The target is cytosolic phospholipase A2 zeta from Folsomia candida, possibly a single domain of it: MHGKLFMCLLLGVTLLDKRAESQGDQTEVIISLFATDLNGCDALSACDAFVKILCSTASYDWRNCGQTREMTDDNFPVWPERFTFQYTQSERMRWRFDVIDKDVLFDDPIGSVSVVVEEFLNATEVQSTVRYDLNGRGSFFVHRRRL

The starting antibody Fv, numbered sequentially along each chain: VH: QVQLQESGPGLVKPSETLSLTCTVSGGSVRSKLYSNGWIRQPPGKGLEWIGSIDFFGDTDYNPSLKSRVTISVDTSKNQFSLKMNSMTAADTAVYYCARLRLIPNEKRPNRVSLAFHYWGQGTLVTVSS VL: QSALTQPPSVSGAPGQRVAISCTGSSANIGYGYDVHWYQQLPRTAPKLLIYGDSKRPSGVPDRFSGSQSGTSASLVITGLQPEDEADYFCQSYDFSLDSLVFGTGTKVTVL

Predicted complex (target, then binder):
Amino acid sequence: MHGKLFMCLLLGVTLLDKRAESQGDQTEVIISLFATDLNGCDALSACDAFVKILCSTASYDWRNCGQTREMTDDNFPVWPERFTFQYTQSERMRWRFDVIDKDVLFDDPIGSVSVVVEEFLNATEVQSTVRYDLNGRGSFFVHRRRL
Amino acid sequence: QVQLQESGPGLVKPSETLSLTCTVSGGSVRSKLYSNGWIRQPPGKGLEWIGSIDFFGDTDYNPSLKSRVTISVDTSKNQFSLKMNSMTAADTAVYYCARLRLIPNEKRPNRVSLAFHYWGQGTLVTVSS
Amino acid sequence: QSALTQPPSVSGAPGQRVAISCTGSSANIGYGYDVHWYQQLPRTAPKLLIYGDSKRPSGVPDRFSGSQSGTSASLVITGLQPEDEADYFCQSYDFSLDSLVFGTGTKVTVL
Repeated sequence: MHGKLFMCLLLGVTLLDKRAESQGDQTEVIISLFATDLNGCDALSACDAFVKILCSTASYDWRNCGQTREMTDDNFPVWPERFTFQYTQSERMRWRFDVIDKDVLFDDPIGSVSVVVEEFLNATEVQSTVRYDLNGRGSFFVHRRRL
Repeated sequence: QVQLQESGPGLVKPSETLSLTCTVSGGSVRSKLYSNGWIRQPPGKGLEWIGSIDFFGDTDYNPSLKSRVTISVDTSKNQFSLKMNSMTAADTAVYYCARLRLIPNEKRPNRVSLAFHYWGQGTLVTVSS
Repeated sequence: QSALTQPPSVSGAPGQRVAISCTGSSANIGYGYDVHWYQQLPRTAPKLLIYGDSKRPSGVPDRFSGSQSGTSASLVITGLQPEDEADYFCQSYDFSLDSLVFGTGTKVTVL
């Protein structure tokens, strides 16, 4: 059985019930990140990639929601960090993942992925990993962890 | 080159628990882009996926067997294991361990597939009184 | 009622061409999930032969080829040799069963 079911309280018909329902209907989402076939970094070496995570909801615009460490000289990075989010459908949460090659002078973008979290949760009810293309510069994967 | 070797009993009594171990050599039991899995084949019959555990430690099981199956990894011994409860005569089969490679799906770009890249030799498990 | 159906057997003389079908549905091959193929020589473990519909792992001869169309896939062996006598299985994913699925298997006999 994948994922947690939303619990809908019978008290959700009032303004106070809507606030209590929002607090009580959270789904915990834990993700891990990896990529394959990164390219276009240095001509003689592999990428030194890290990921910035931005998120937005109905309550706030894009803000920093996490960052991985850099995976040095690795075009197939598996980032060890886990990222935990509390999700409710009314928040309409979105993620943006910026995959970046670390450089001494300038960090160079590899690619960016935008995710509607509700769509990700629906896609991961069956298979827990979703693939996103980095416009030919590799594949980026978001893996929904199970507890 | 990665090699896989099953070990465990060849005979199990009805209602008992099967316990099999797969020892990985020539590589780590935890390897990026690989899951560790179990497949069975009744004599003269086809192949059935039992379940797998990915490199993050998350498990996925054939729904028809899920209530009876546990797969785990022991990184200190470079092994992964299968436990299957409540064995019956219908569970008599050759049991294979395997390494499953994650393959990006070009036709469904948001999906992945898994291919059984490395296989153990198999071990016959007979369920008999 | 298998998710992936194959003919039970096919045969050919040395040097001939044989084809093995793998018939699926809209819940597996027809949805767009990849097809992988395995060769199982007598009394041995299966070996990955074709992955991603048509790609060959290193060491697999080019007389083995795979293709996919609609809800079905096909494995073709050209220049059939005695060592090709084996069982062949297709494999995919079925979203309605929430499971990896293998085909029913095909025994190839070399005459």

All structures and binding effects here are computed, not measured.

Light Asp98, in CDR-L3, only grazes target Val126. Does light D98K push affinity up or down?

Prediction: Up, by a large margin. The lysine lies lightly against target Glu125, on a helix. Replacing a negative charge with a positive one beside this glutamate probably helps, though so slight a contact hardly explains the size of the gain. This design becomes the parent.

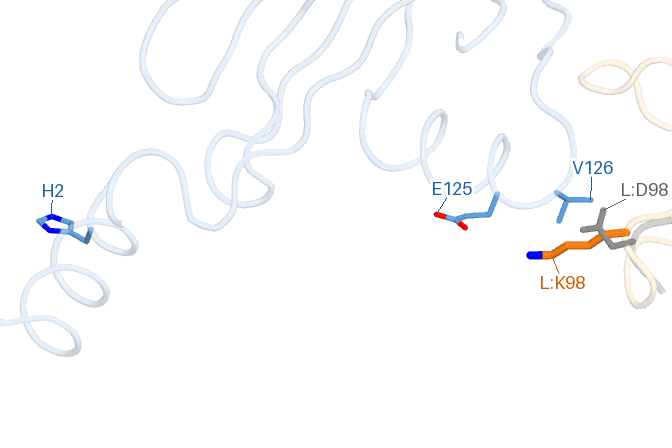
Light D98K near target Glu125 and Val126, with the old side chain gray, the new one orange and target residues blue. These views use one predicted model apiece and draw its polar contacts as dashes; some don't hold up in repeat predictions, and the text doesn't count them.

Heavy Asp60, in CDR-H2, brushes target Arg146. Is heavy D60Y favourable or unfavourable for binding?

Prediction: Neither; it looks neutral. The tyrosine hydrogen-bonds to target Ser128 and rests against Ser128 and Arg146. However, heavy Lys66 now sits near that arginine, and repulsion may cancel the benefit. The parent stays.

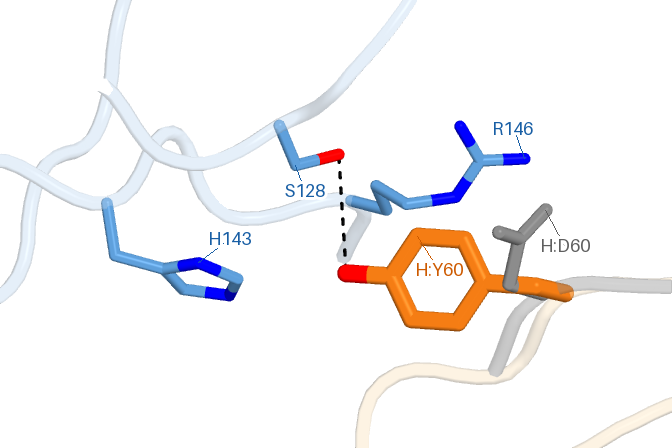
Heavy D60Y with target Ser128, His143 and Arg146.

Heavy Phe56, in CDR-H2, nestles among target Ser32, Phe34, Val78, His143 and Arg145. Heavy Asp60 skims target Arg146, and heavy Pro104, in CDR-H3, leans on target Arg131. Does heavy F56Y + D60S + P104F improve or worsen binding?

Prediction: Worsens it greatly. No reliable binding arrangement emerges. An added hydroxyl may fit poorly in the enclosed site of heavy Phe56, but any of the substitutions could be responsible.

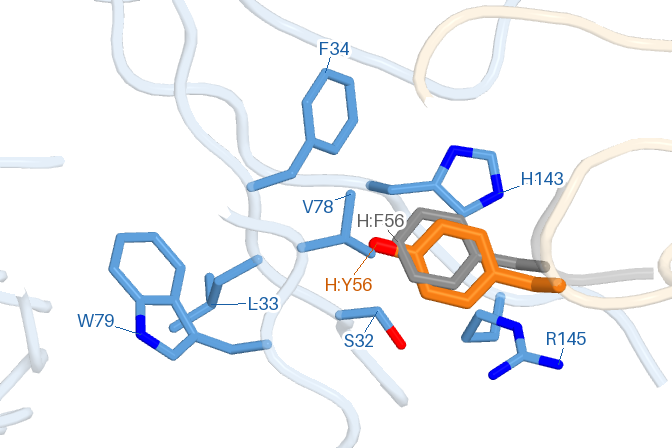
Heavy F56Y with target Ser32, Phe34, Val78, His143 and Arg145.

Heavy Asn110, in CDR-H3, hydrogen-bonds to the backbone of target Arg131 through both backbone and side chain. With heavy N110K, would the binder hold on more firmly?

Prediction: No, about as firmly as before. The lysine keeps the backbone pairing and trades the side-chain bond for contact with target Val130 and Tyr132. The pairing, which needs no particular side chain, is probably what matters. The parent is unchanged.

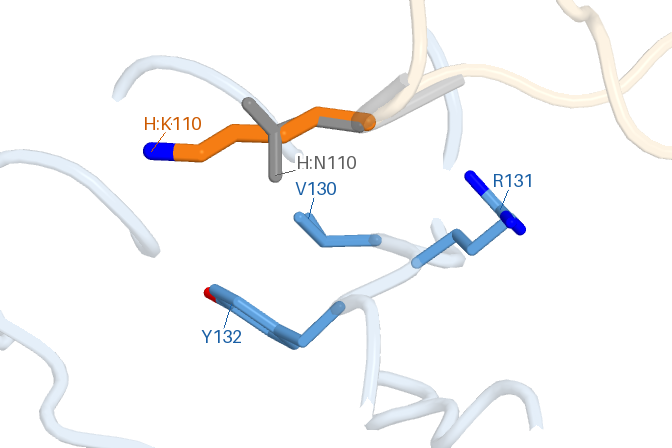
Heavy N110K with target Val130, Arg131 and Tyr132.

In CDR-H3, heavy Leu102 touches target Phe34 and Phe141, while heavy Val112 touches target Thr129 and Phe141 and makes a backbone bond to Gln127. Light Tyr93 lies against target Val126 and Gln127, bonding to the Val126 backbone. Which way does heavy L102F + heavy V112H + light Y93N move affinity?

Prediction: Down. Heavy Phe102 leaves target Phe34, heavy His112 moves to target Val130 and Arg131, and light Asn93 loses the hydrogen bond. Heavy Pro109 and Asn110 also lose their backbone bonds to target Arg131, suggesting that the bulkier residues displace CDR-H3.

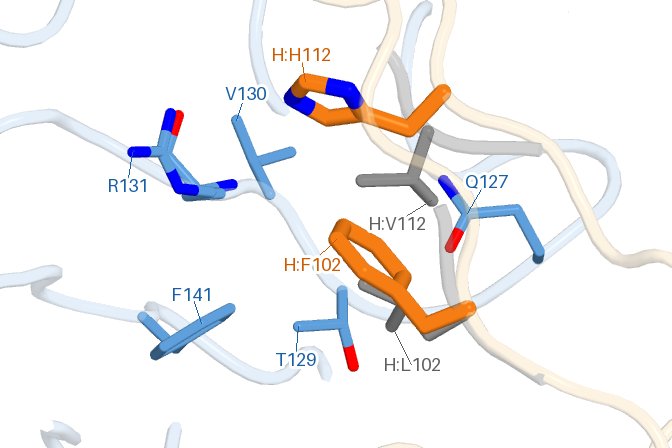
Heavy V112H + L102F near target Thr129, Arg131 and Phe141, with the old binder overlaid on the new pose.

Heavy Arg111, in CDR-H3, rests on target Ala123 and hydrogen-bonds to its backbone. Is heavy R111K favourable or unfavourable?

Prediction: Unfavourable. The lysine loses that bond and only skims target Ala123 and Gln127. Charge alone seems insufficient; arginine's broad, flat tip probably covers this helix better.

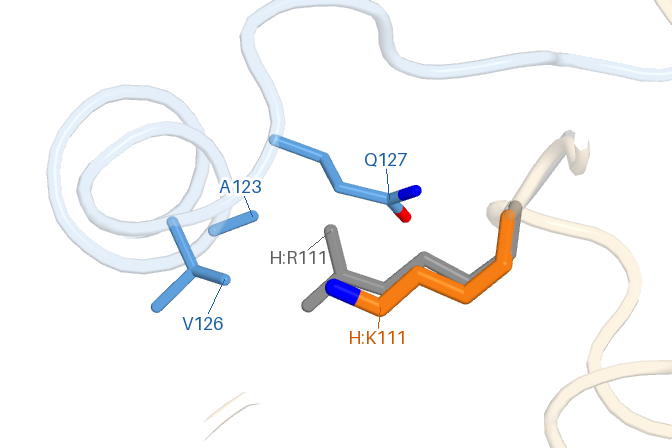
Heavy R111K with target Ala123, Val126 and Gln127.

Heavy Phe55 and Phe56 both press on target Phe34 and Val78, and light Tyr93 holds target Val126 and Gln127. Does heavy F55W + heavy F56D + light Y93S improve or worsen binding?

Prediction: Worsens it severely. The complex cannot be modelled with confidence. Putting a carboxylate against hydrophobic residues is a plausible cause, though this step does not isolate it.

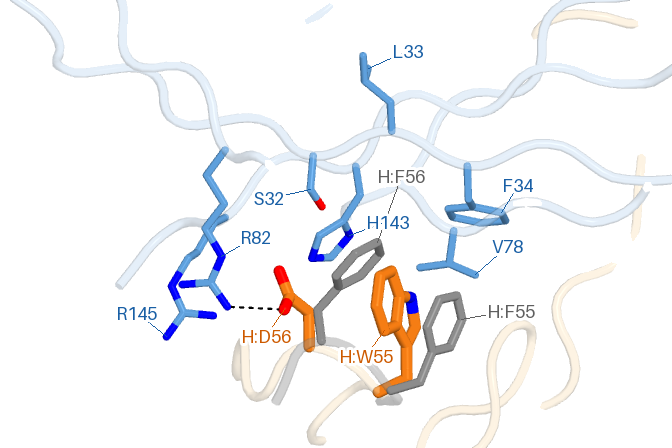
Heavy F56D + F55W with target Phe34, Val78, His143 and Arg145.

Heavy Asp58, in CDR-H2, forms a salt bridge with target Arg145 and hydrogen-bonds to His143 and the Arg146 backbone. Heavy Asp60 grazes target Arg146, and heavy Arg111 grips target Ala123. Would heavy D58E + D60I + R111S give a firmer hold?

Prediction: No, a far weaker one. The binder finds no dependable placement. Glutamate may be too long for the aspartate's bonding network, and serine too short to reach the helix.

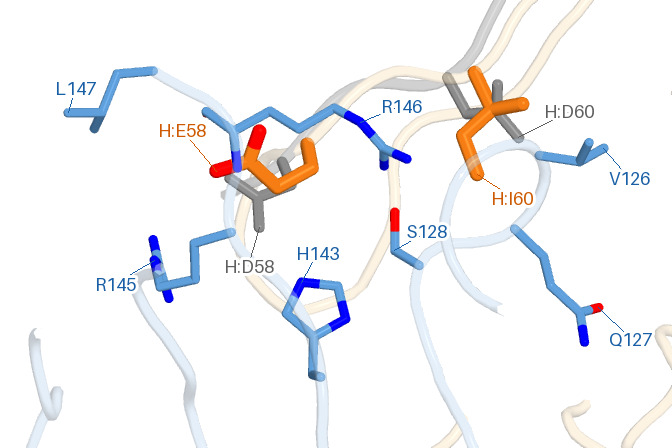
Heavy D58E + D60I with target His143, Arg145 and Arg146.

Heavy Leu33, in CDR-H1, sits on target Phe34 and Thr36. Heavy Asp54 hydrogen-bonds to target His143, and heavy Asp60 brushes target Arg146. Does heavy L33Y + D54H + D60G send affinity up or down?

Prediction: Down, sharply. Heavy Tyr33 gains backbone partners in target Ala35, Phe76 and Pro77, but heavy His54 touches target His143 without bonding, and the glycine makes no lasting contact. CDR-H3 also loosens at target Phe141 and Arg131. These losses apparently outweigh the tyrosine's gains.

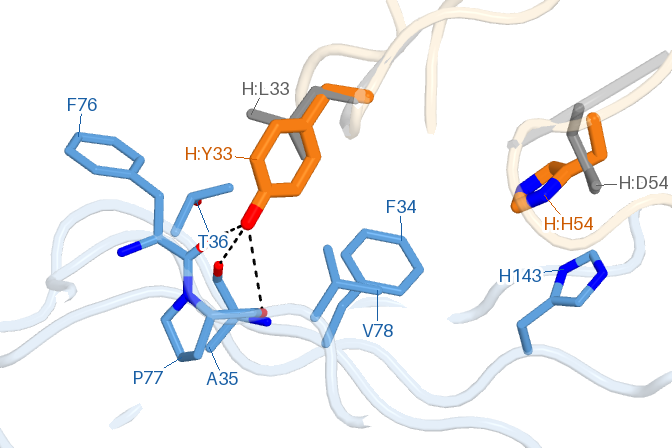
Heavy L33Y + D54H with target Phe34, Thr36, Phe76 and His143.

Heavy Asp60 skims target Arg146, heavy Lys107 in CDR-H3 has no stable partner, and light Tyr33 in CDR-L1 grazes target Val126 and Gln127. Is heavy D60Y + heavy K107R + light Y33F favourable or unfavourable?

Prediction: Favourable. Heavy Tyr60 again bonds to target Ser128, while heavy Arg107 stays unengaged. Light Phe33 settles on target Val126, and heavy Arg111 spreads over Val126 and Gln127, although a few contacts elsewhere lapse. Since D60Y alone looks neutral, better hydrophobic cover of target Val126 is a plausible but unisolated cause. All three substitutions carry into the new parent.

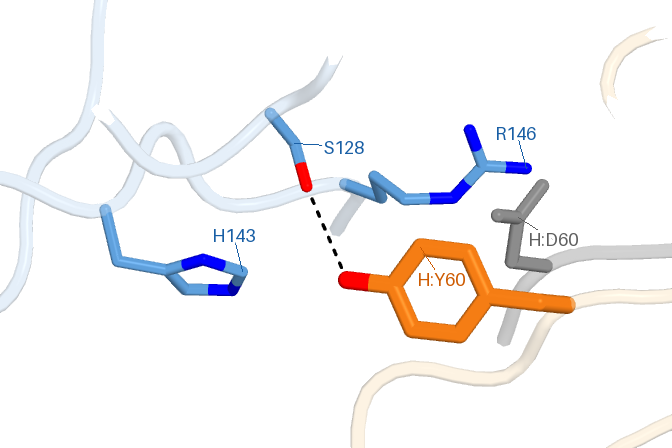
Heavy D60Y with target Ser128, His143 and Arg146.

Heavy Phe56 still fills the site around target Phe34, Val78, His143 and Arg145. Does heavy F56Q improve or worsen binding?

Prediction: Worsens it. Glutamine retains only contact with target Phe34 and the backbone bond to Arg145. Nearby, heavy Asp54 loses its bond to target His143, and heavy Thr59 its bond to target Arg146. The phenyl ring probably both fills the site and steadies CDR-H2.

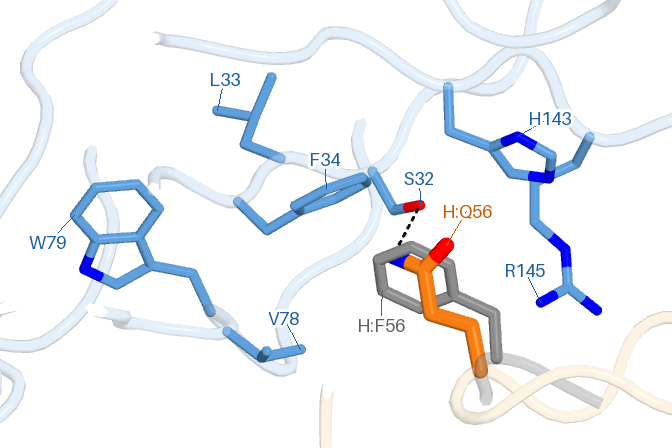
Heavy F56Q with target Phe34, Val78, His143 and Arg145.

Heavy Thr59, in CDR-H2, hydrogen-bonds through its backbone to target Arg146. Would heavy T59S tighten the hold?

Prediction: No, it stays about the same. Serine keeps that bond, so the missing methyl group seems unimportant. The parent retains threonine.

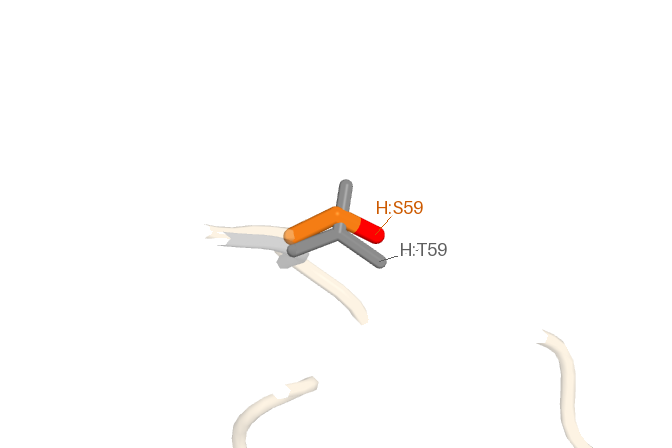
Heavy T59S, with no target residue near enough to be drawn.

Heavy Leu33 contacts target Phe34 and Thr36, heavy Phe56 sits between target Val78 and Arg145, and the backbone of heavy Pro109 bonds to target Arg131. Does heavy L33I + F56R + P109N raise or lower affinity?

Prediction: Lowers it greatly. No trustworthy pose results. An arginine beside target Arg145 could be repelled, though the other substitutions may contribute.

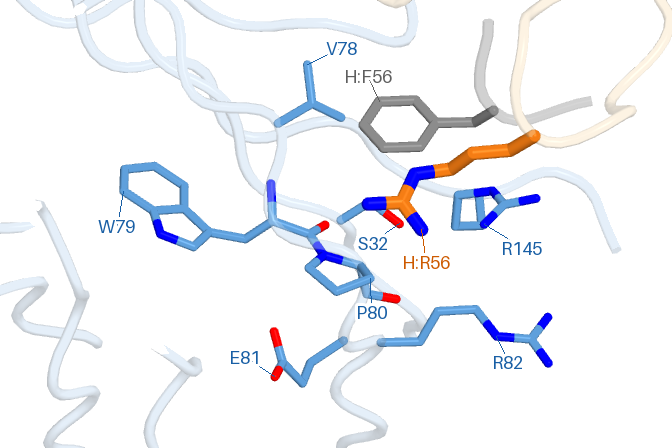
Heavy F56R near target Ser32, Val78 and Arg145, with the variant overlaid on the earlier pose.

Heavy Pro104 leans on target Arg131, heavy Val112 on target Gln127, Thr129 and Phe141, and light Phe95 on target Val126. Is heavy P104Y + heavy V112H + light F95Q favourable or unfavourable?

Prediction: Strongly unfavourable. Heavy Tyr104 reaches target Phe141, heavy His112 again moves to target Val130 and Arg131, and light Gln95 nearly leaves target Val126. The whole pose shifts, breaking the salt bridge from heavy Lys32 to target Asp74. Crowding in CDR-H3 is a likely contributor.

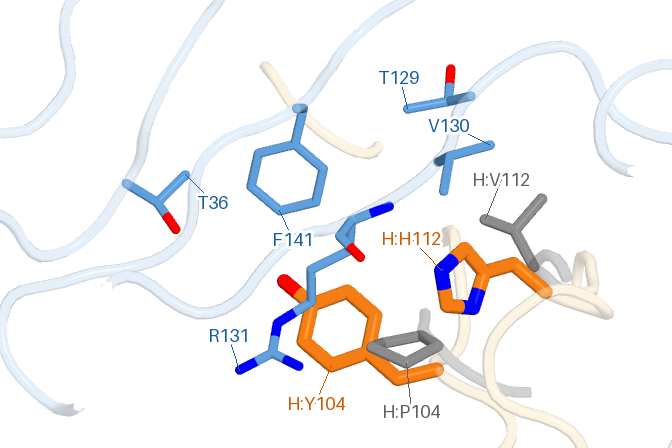
Heavy V112H + P104Y near target Thr129, Arg131 and Phe141, with the old binder overlaid on the new pose.

Heavy Leu102 rests against target Phe34. Does heavy L102F alone improve or worsen binding?

Prediction: Worsens it. The ring loses target Phe34, as it does in the earlier combination, and only brushes Thr129. Both side chains are hydrophobic, so shape is the probable problem.

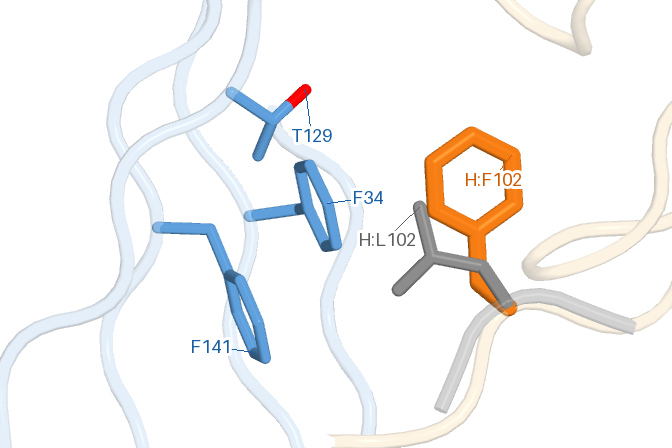
Heavy L102F with target Phe34, Thr129 and Phe141.

Heavy Asn110 pairs with the backbone of target Arg131. Heavy Arg111 bonds to target Ala123 and covers Ala123, Val126 and Gln127, while heavy Ala115 has no steady contact. With heavy N110H + R111W + A115F, would the binder hold on more firmly?

Prediction: No, about as firmly as before. Histidine keeps the pairing and adds contact with target Val130 and Tyr132. Tryptophan covers the same patch as arginine without the hydrogen bond, and phenylalanine stays unengaged. Broad coverage may be what heavy position 111 chiefly needs, though the substitutions could offset each other. The parent stays.

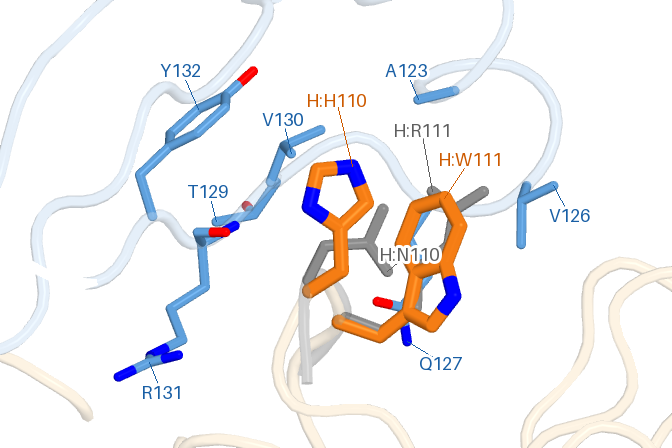
Heavy R111W + N110H with target Ala123, Val126, Gln127 and Arg131.

The best design carries light D98K + light Y33F + heavy D60Y + heavy K107R and is predicted to bind far better than the start: VH: QVQLQESGPGLVKPSETLSLTCTVSGGSVRSKLYSNGWIRQPPGKGLEWIGSIDFFGDTYYNPSLKSRVTISVDTSKNQFSLKMNSMTAADTAVYYCARLRLIPNERRPNRVSLAFHYWGQGTLVTVSS VL: QSALTQPPSVSGAPGQRVAISCTGSSANIGYGFDVHWYQQLPRTAPKLLIYGDSKRPSGVPDRFSGSQSGTSASLVITGLQPEDEADYFCQSYDFSLKSLVFGTGTKVTVL

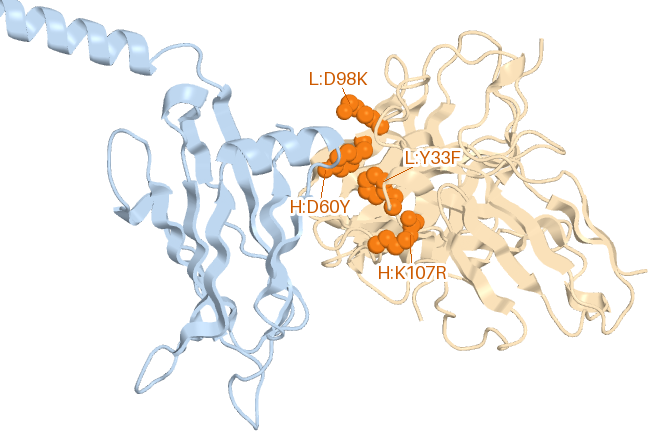
The final complex, with the target pale blue, the binder pale orange and side chains that differ from the start as orange spheres.

Against this target, the predictions favour hydrophobic cover of the patch around Phe34 and Val78: phenylalanine at heavy 56 and leucine at heavy 102, supported by heavy Leu33 and Phe55. Bordering it, the best design keeps heavy Asp54 and Asp58 against target His143 and Arg145, and heavy Lys32 against target Asp74.

At the target's helix, they favour lysine over aspartate at light 98, whose side chain bonds to the Glu125 backbone in the best design. A broad side chain at heavy 111 and light-chain aromatics around target Val126 also appear to suit this surface. CDR-H3 seems to need its backbone bonds to target Arg131, with a compact valine at heavy 112. Heavy 59, 60 and 110 tolerate some change.

The substitutions predicted to weaken binding on their own are heavy F56Q, L102F and R111K. Other replacements of heavy Phe56, and histidine at heavy 112, also look best avoided, though that evidence comes only from combinations.